The target was a carrier domain-containing protein from Gammaproteobacteria.

Target sequence: MDKSRVIDILKRIIAEDLDLNIGYDQIDDAASFLEDGLALDSISMAEFINLLEGRFQIRILDEDLETATFCSLDSVAALVQARMAERACEVEA

Starting antibody Fv, numbered sequentially along each chain: VH: EVKLVESGGGLVKPGGSLKLSCAASGFTKKVRQMSWIRQTPEKRLEWVATISNRGGNKYYPDSVKGRFTISKDNARNTLYLQMSSLRSGDTALYYCTRVYKGYPPTRVWGQGTTVTVSS VL: DVLMTQTPLSLPVSLGDQASISCRSSQSSQFALLFANLEWYLQKPGQSPKLLIYKISNRASGVPDRFSGSGSGTDFTLKISRVEAEDLGVYYCFQLFRRSETFGSGTKLEIK

Modelled complex:
């Protein structure tokens, strides 16, 4: 799955599933999840991670949760792609 | 105004099982998550289980994992806690809580139901 | 598992005194700390806990301005500028991150 498709799915989670009152078209690919952007609280962050794990059939470990990653939606999408690639290798083994 | 009422507590022997219920009534906003939190005789507040609103994901601390199961019935607006392999350390007042959408998110507590695990 | 350590466990005061309660989180992840919604609750005898402070320093609706919260990183403080009889009870700090809801050990505020 290419990065633009991952970003599309992540934006839909944010716009439709988290009740943040943010429309799909208001979400920039460079959007931060931190206070300088979307400013997710602890509950919304937990929901977001759970939903993306389900949508992409991956696991996000606590050590994957880094400020550098969550300062942009593009970086989160790259993390998702990396975990999808690892998942695919594990299934074939 | 949302009101949470727990039930199903009682006296049970070690190794026994018990199912708690929590019915919600009154004005209802969108629920973000639901949890069971217990208060020990020493007045410690301990988180016991959480169920997320979406997908029904369930989370437990290690102390109860494998012994307790949280579940919900949305049609009846009811939260459950199935407890098994009960130990004396599980003796507590069990609160049902819900976190509702809002700024700040609002946590509502019931009055609790008492579980006593004794020989 | 995250631990929330409160000090003191018991705080005897006279009415009108200032009171100060400390809470320390064992959560060391810088990312988790940015999203920590540090809260303070008061539980009066025979009642369920009630929210006093959310997001470190914001008073919940109806909470008097004699209550103030502060802190950053892993260390947090609740202060009561002039203790009144209605303030007596057990105070808990609270943090939620991802899959864990953690309460502090509790501080009993009581009259000398």
């Amino acid at each position: 799955m290419d990065k633009s498709r991952v970003i599309d799915i992540l934006k839909r989670i944010i716009a439709e599933d988290l009740d943040l009152n943010i429309g799909y078209d208001q979400i920039d690919d460079a959007a931060s999840f931190l206070e300088d952007g979307l400013a997710l609280d602890s509950i919304s962050m937990a929901e977001f991670i759970n939903l993306l794990e389900g949508r992409f059939q991956i696991r996000i470990l606590d050590e994957d949760l880094e400020t550098a990653t969550f300062c942009s939606l593009d970086s989160v999408a790259a993390l998702v792609q990396a975990r999808m690639a690892e998942r695919a290798c594990e299934v074939e083994a | 105004e949302v009101k949470l009422v727990e039930s199903g507590g009682g006296l049970v022997k070690p190794g026994g099982s018990l199912k708690l219920s929590c019915a919600a009534s009154g004005f209802t906003k969108k629920v973000r998550q639901m949890s069971w939190i217990r208060q020990t005789p020493e007045k410690r507040l301990e988180w016991v289980a959480t169920i997320s609103n979406r997908g029904g994901n369930k989370y437990y601390p290690d102390s109860v994992k494998g012994r307790f199961t949280i579940s919900k019935d949305n049609a009846r607006n009811t939260l459950y806690l199935q407890m098994s392999s009960l130990r004396s350390g599980d003796t507590a007042l069990y609160y049902c809580t819900r976190v509702y959408k809002g700024y700040p998110p609002t946590r509502v507590w019931g009055q609790g139901t008492t579980v006593t695990v004794s020989s | 598992d995250v631990l929330m350590t409160q000090t003191p466990l018991s705080l005897p005061v006279s009415l009108g005194d200032q009171a100060s309660i400390s809470c320390r989180s064992s959560q060391s992840s810088q990312f988790a700390l940015l999203f920590a919604n540090l809260e303070w609750y008061l539980q009066k005898p025979g009642q369920s806990p009630k929210l006093l402070i959310y997001k470190i320093s914001n008073r919940a609706s109806g909470v008097p301005d004699r209550f103030s919260g502060s802190g950053s990183g892993t260390d947090f403080t609740l202060k009561i500028s002039r203790v009144e009889a209605e303030d007596l009870g057990v105070y808990y700090c609270f943090q939620l991150f991802r899959r864990s809801e953690t309460f502090g050990s509790g501080t009993k505020l009581e009259i000398k």

All structures and outcomes reported here were computed, and although plausible, they have not been verified by measurement.

## Variant 1

Predicted binding strength for heavy K101H + light R99G was lower than for the baseline, initially the starting design. Heavy K101 had formed a salt bridge with target D19, and light R99 with target E53. The variant could not be placed reliably, so the cost of removing these positive charges could only be inferred.

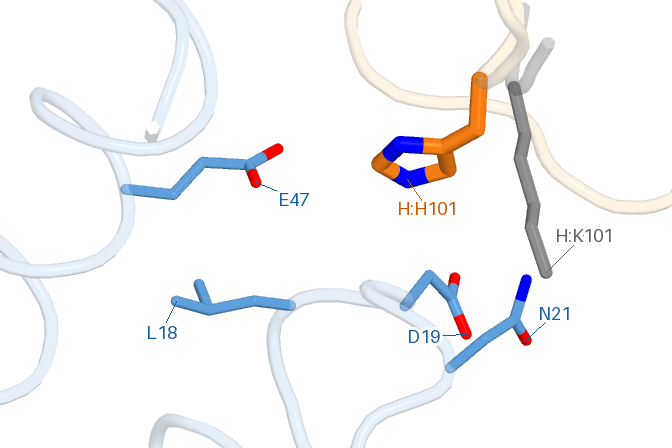
Heavy K101H overlaid on the earlier pose near target L18, D19, N21 and E47, with the old side chain gray, the new one orange and target residues blue. Each close-up shows one of several predicted models, with close polar atoms joined by dashes; only those that persist from model to model count as bonds in the text.

## Variant 2

With heavy P105L + light L33I, the binder was expected to bind more tightly, and this became the baseline. Heavy P105 had only grazed target D41, whereas leucine packed against D41 and I43, and heavy Q33 also met I43. Light 33 made no stable contact as either residue. Better burial of hydrophobic target I43 may have outweighed the loss of the bridge from heavy K101 to target D19, although neither mutation was tested alone.

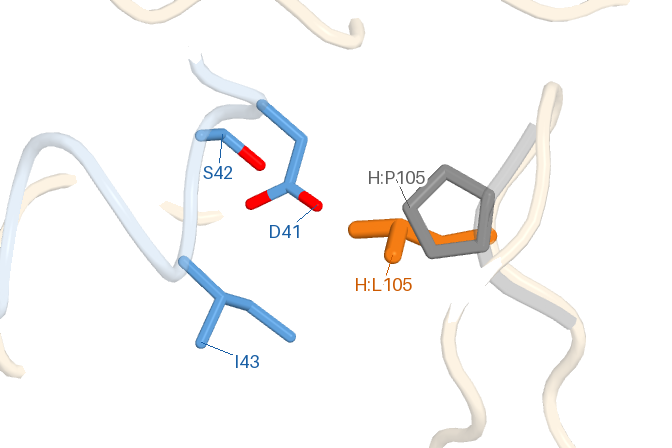
Heavy P105L beside target D41, S42 and I43.

## Variant 3

The computed verdict on heavy R54N + light F31R + light F97M was essentially unchanged binding, so the baseline was retained. Heavy N54 gave up the arginine's contacts with target E16, D17 and D19, and light M97 left target D62. Light R31 exchanged target L65 for E63 while staying against D62, an acidic setting that may have compensated. Light R98 shifted from target D62 toward A46, I49 and N50.

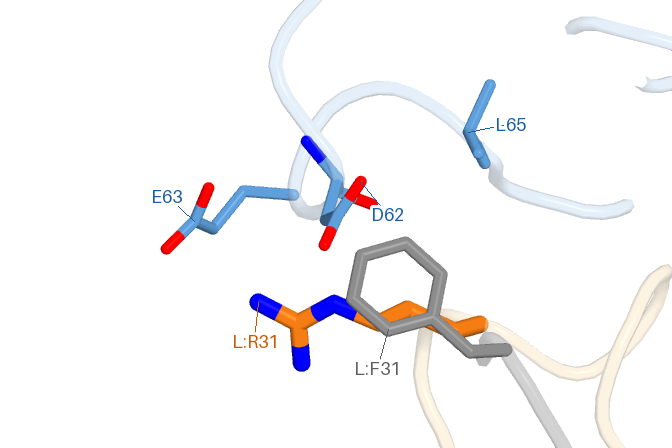
Light F31R with target D62, E63 and L65.

## Variant 4

Against the target, light F35G + L96F was predicted to perform worse than the baseline. Glycine removed the ring that had rested on target M45 and L65, though light I33 and L34 took up those contacts. Light F96 added target S42 to the leucine's contact with I43, while light K55 lost its bridge to target E35. Either the missing ring or the added bulk could have been responsible.

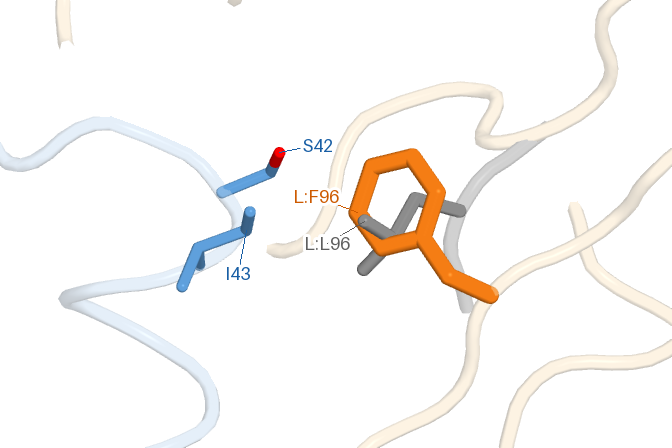
Light L96F against target S42 and I43.

## Variant 5

Modelled binding strength for heavy K30R + heavy R54N + light F97M fell below the baseline. Heavy K30 had been salt-bridged to target D19, but arginine made no lasting contact despite its equal charge. The other mutations again lost their contacts. Compared with variant 3, the decline could reflect either further disengagement from target D19 or the absence of light F31R.

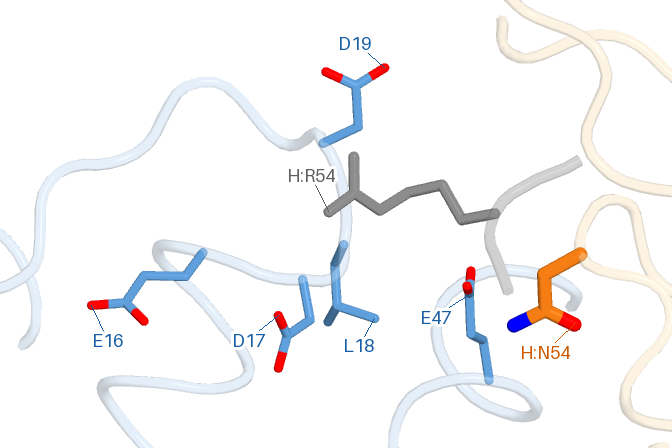
Heavy R54N near target E16, D17, L18, D19 and E47.

## Variant 6

With light F35G + N37Q, the binder was expected to bind about as tightly, leaving the baseline in place. Packing on target M45 and L65 again disappeared, and light Q37 touched target S42 without the asparagine's hydrogen bond. Heavy N57 and Y59 gained hydrogen bonds to target E47. The light F35 ring thus appeared dispensable here, which pointed tentatively to light L96F as the liability in variant 4.

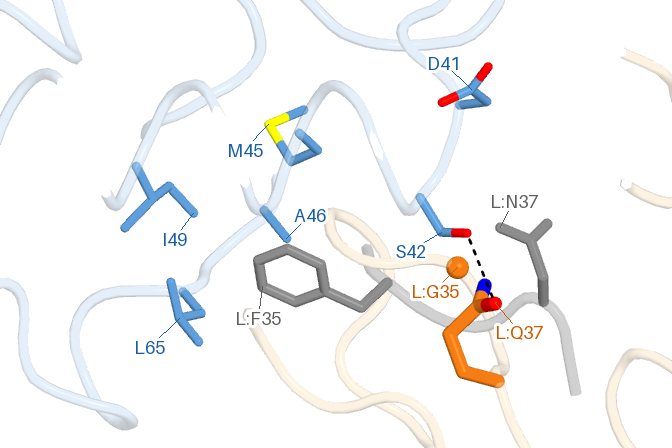
Light F35G + N37Q with target D41, S42, M45, A46, I49 and L65.

## Variant 7

The predicted verdict on heavy K101Y + light K55H was reduced binding. Tyrosine packed against target D19, which the lysine had only brushed, but histidine lost the light K55 salt bridge to target E35. Two largely neutral replacements probably suited this acidic surface less well than the lysines.

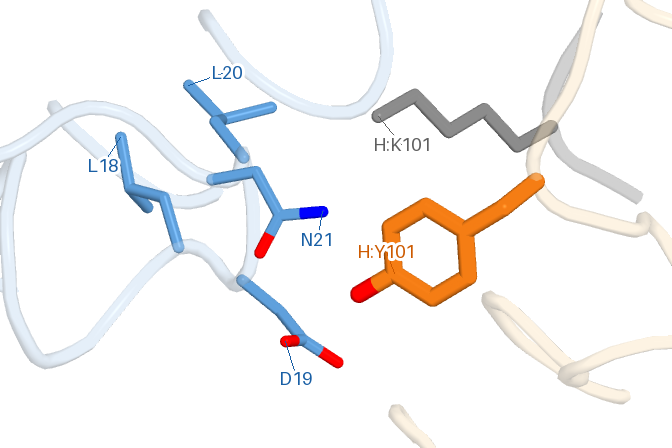
Heavy K101Y beside target L18, D19, L20 and N21.

## Variant 8

In the model, heavy K30Y + light F31R + light K55Y performed worse than the baseline. The tyrosines abolished the salt bridges to target D19 and E35, respectively. Light R31, unlike in variant 3, found no stable partner to replace the phenylalanine's packing on target D62 and L65. Lost charge pairing was a plausible cause, but was not isolated.

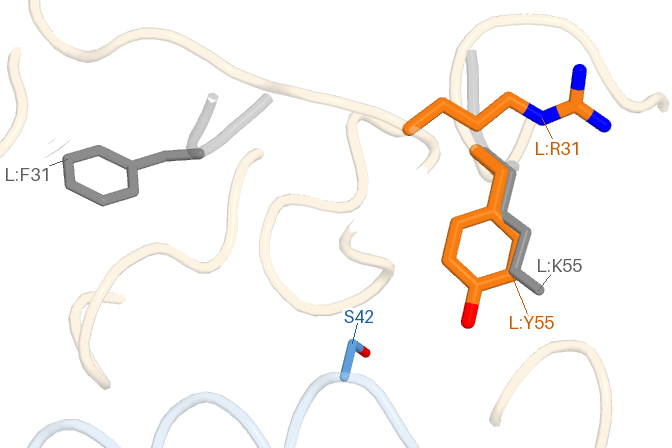
Light F31R + K55Y, with target S42.

## Variant 9

Predicted binding strength for light R99H was roughly level with the baseline, and the mutation was not kept. Arginine had made only glancing contact with target N50 in this pose, and histidine settled against target A46. A full positive charge therefore seemed unnecessary here.

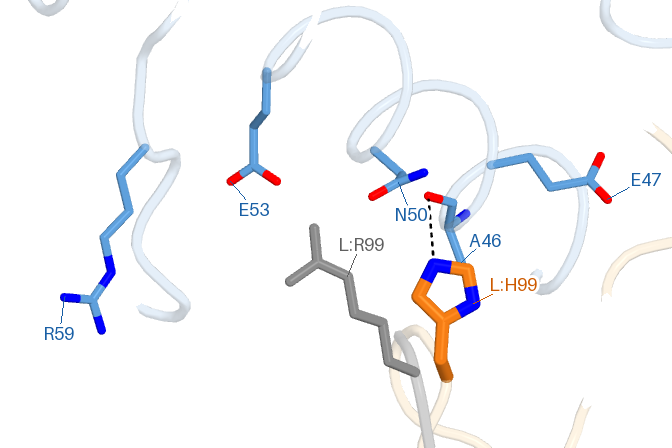
Light R99H near target A46, E47, N50, E53 and R59.

## Variant 10

With light F97K + R99S, the binder was expected to bind far less tightly. Light F97 had packed on target D62, and light R99 had skimmed target N50. No trustworthy pose emerged, so contacts could not explain the result. The two variants with a small residue at light 99 shared this uncertainty, but each carried another mutation.

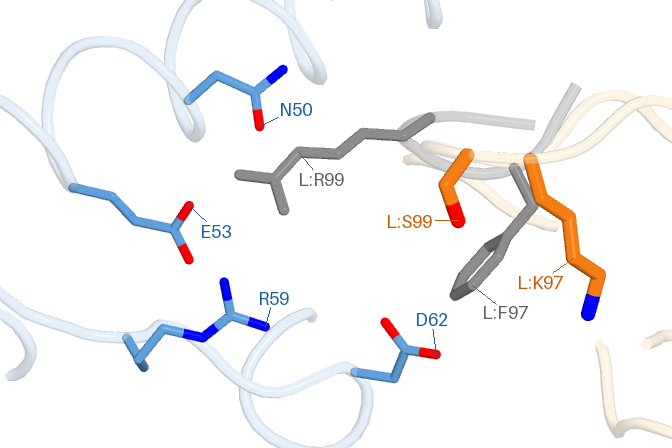
Light F97K + R99S near target N50, E53, R59 and D62.

## Variant 11

The computed verdict on light F31N was improved binding, and it joined the baseline. Phenylalanine had packed on target D62 and L65, whereas asparagine only grazed L65. The gains lay elsewhere: heavy R32 hydrogen-bonded to the target D19 backbone, and heavy N57 and Y59 to target E47. A smaller, polar residue may have let the whole binder seat more favorably.

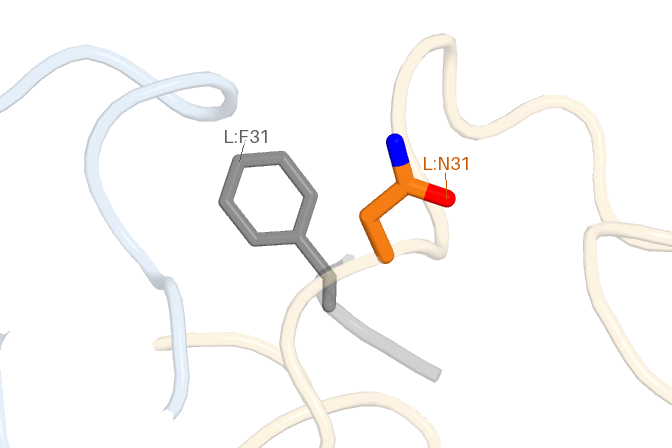
Light F31N, with no target residue near enough to be drawn.

## Variant 12

Against the target, heavy S52I was predicted to perform worse than the baseline. Serine had scarcely reached target E47, while isoleucine packed against it, probably an unfavorable pairing of hydrocarbon and carboxylate. Heavy R32 and light R99 also lost hydrogen bonds to the target backbone at D19 and I43, respectively.

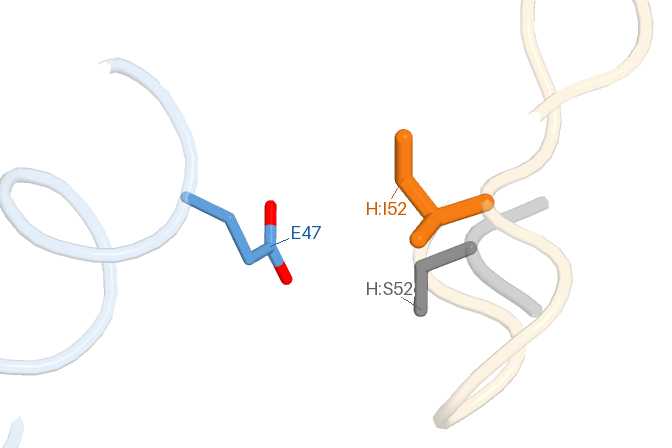
Heavy S52I beside target E47.

## Variant 13

Modelled binding strength for light N37E was far below the baseline. Glutamate turned a marginal contact with target S42 into packing and a hydrogen bond, but heavy R32 and light R99 again lost their backbone bonds. Since neutral glutamine had been tolerated in variant 6, the likely problem was negative charge close to target D41.

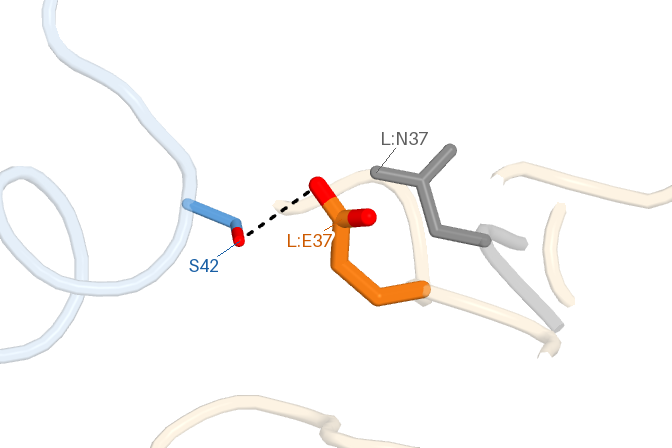
Light N37E beside target S42.

## Variant 14

With light S29K, the binder was expected to bind much less tightly. Serine had fitted against target D62, but lysine made no persistent contact despite its complementary charge. Heavy R32, R54 and N57 lost hydrogen bonds to target D19, E16 and E47, respectively, suggesting that the longer side chain disturbed the overall fit.

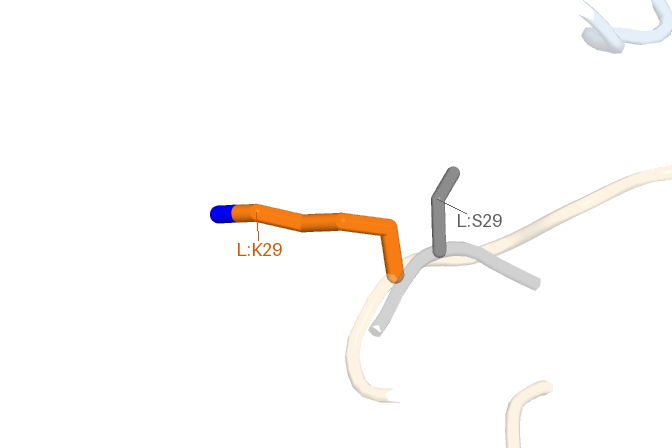
Light S29K, with no target residue within drawing range.

## Variant 15

The predicted verdict on light S29Y + R98F was reduced binding. Tyrosine likewise lost contact with target D62. Light R98 had formed salt bridges with target E53 and D62 and a hydrogen bond to the I60 backbone, whereas phenylalanine packed on target A46, I49 and L65. The pose shifted, and the same heavy-chain hydrogen bonds were lost. Either mutation could have contributed.

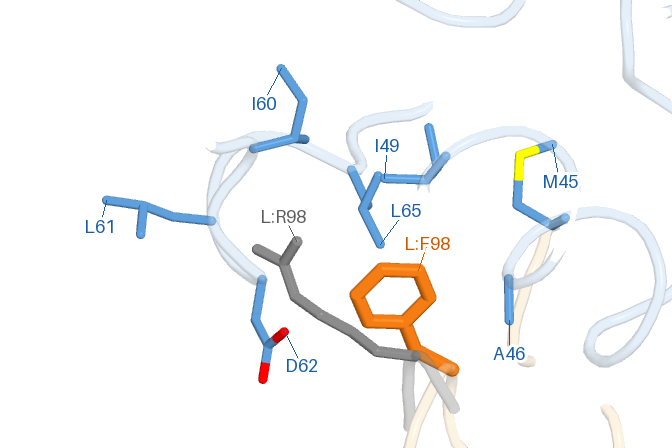
Light R98F among target M45, A46, I49, I60, L61, D62 and L65.

## Variant 16

In the model, heavy V31I + S52T + R54K performed better than the baseline and was adopted. Heavy I31 came just within reach of target D19, which valine had not contacted. Heavy T52 kept a hydroxyl and the serine's faint contact with target E47. Heavy K54 packed on target D17 and D19, without the arginine's salt bridge to D19 or backbone bond to E16. These contacts did not clearly explain the gain, and no mutation could be credited individually.

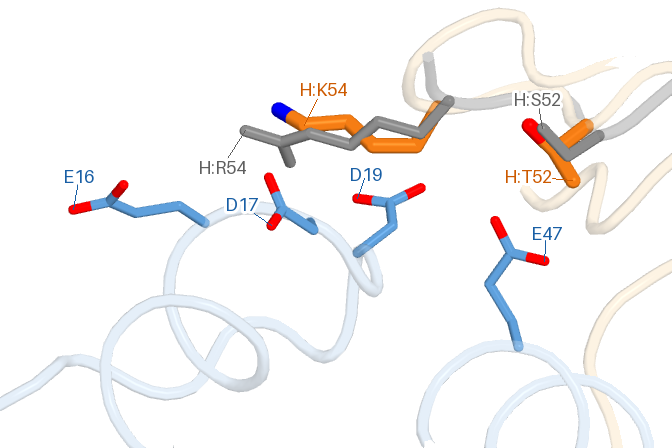
Heavy R54K + S52T with target E16, D17, D19 and E47.

## The final design and the target's preferences

The best design combined heavy V31I + S52T + R54K + P105L with light F31N + L33I. Its interface was modelled with confidence, and its predicted binding was far better than at the start.

Final sequence: VH: EVKLVESGGGLVKPGGSLKLSCAASGFTKKIRQMSWIRQTPEKRLEWVATITNKGGNKYYPDSVKGRFTISKDNARNTLYLQMSSLRSGDTALYYCTRVYKGYPLTRVWGQGTTVTVSS VL: DVLMTQTPLSLPVSLGDQASISCRSSQSSQNAILFANLEWYLQKPGQSPKLLIYKISNRASGVPDRFSGSGSGTDFTLKISRVEAEDLGVYYCFQLFRRSETFGSGTKLEIK

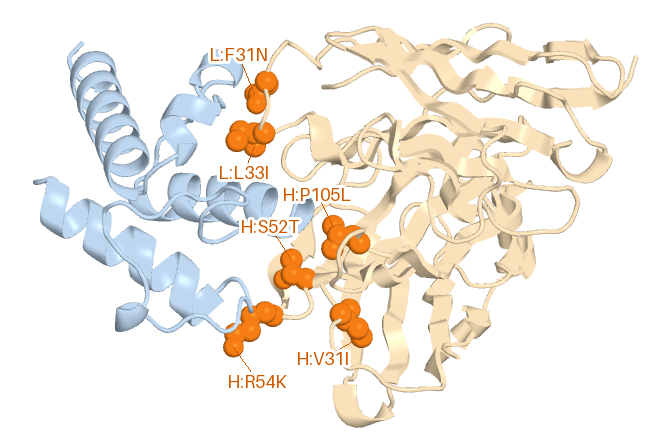
The final complex, with the target pale blue, the binder pale orange and side chains differing from the start as orange spheres.

The predictions favored a hydrophobic center surrounded by well-placed positive charges. Target I43 was covered by aliphatic heavy V99, heavy L105 and light L96, together with heavy R32 and Q33, while light I33 lay against target M45, L65 and F70. Around these, heavy R32 paired with target D41, heavy K101 with D19, light K55 with E35, and light R98 with E53 and D62. Heavy K54 rested on target D17 and D19. Light R99 bridged to target E47, although histidine had earlier served about as well.

Polar side chains were favored elsewhere: heavy N57 and Y59 as hydrogen-bond partners for target E47, serine or threonine at heavy 52, serine at light 29, and asparagine at light 31, which finally bonded to the target backbone at D62 and L65.

The predictions argued against negative charge at light 37, a large residue at light 29 and hydrophobic bulk at heavy 52. Less certainly, since the evidence came from combined mutations, they disfavored an aromatic ring at light 96, a very small residue at light 99, and replacing the basic residues at heavy 30, heavy 101, light 55 or light 98.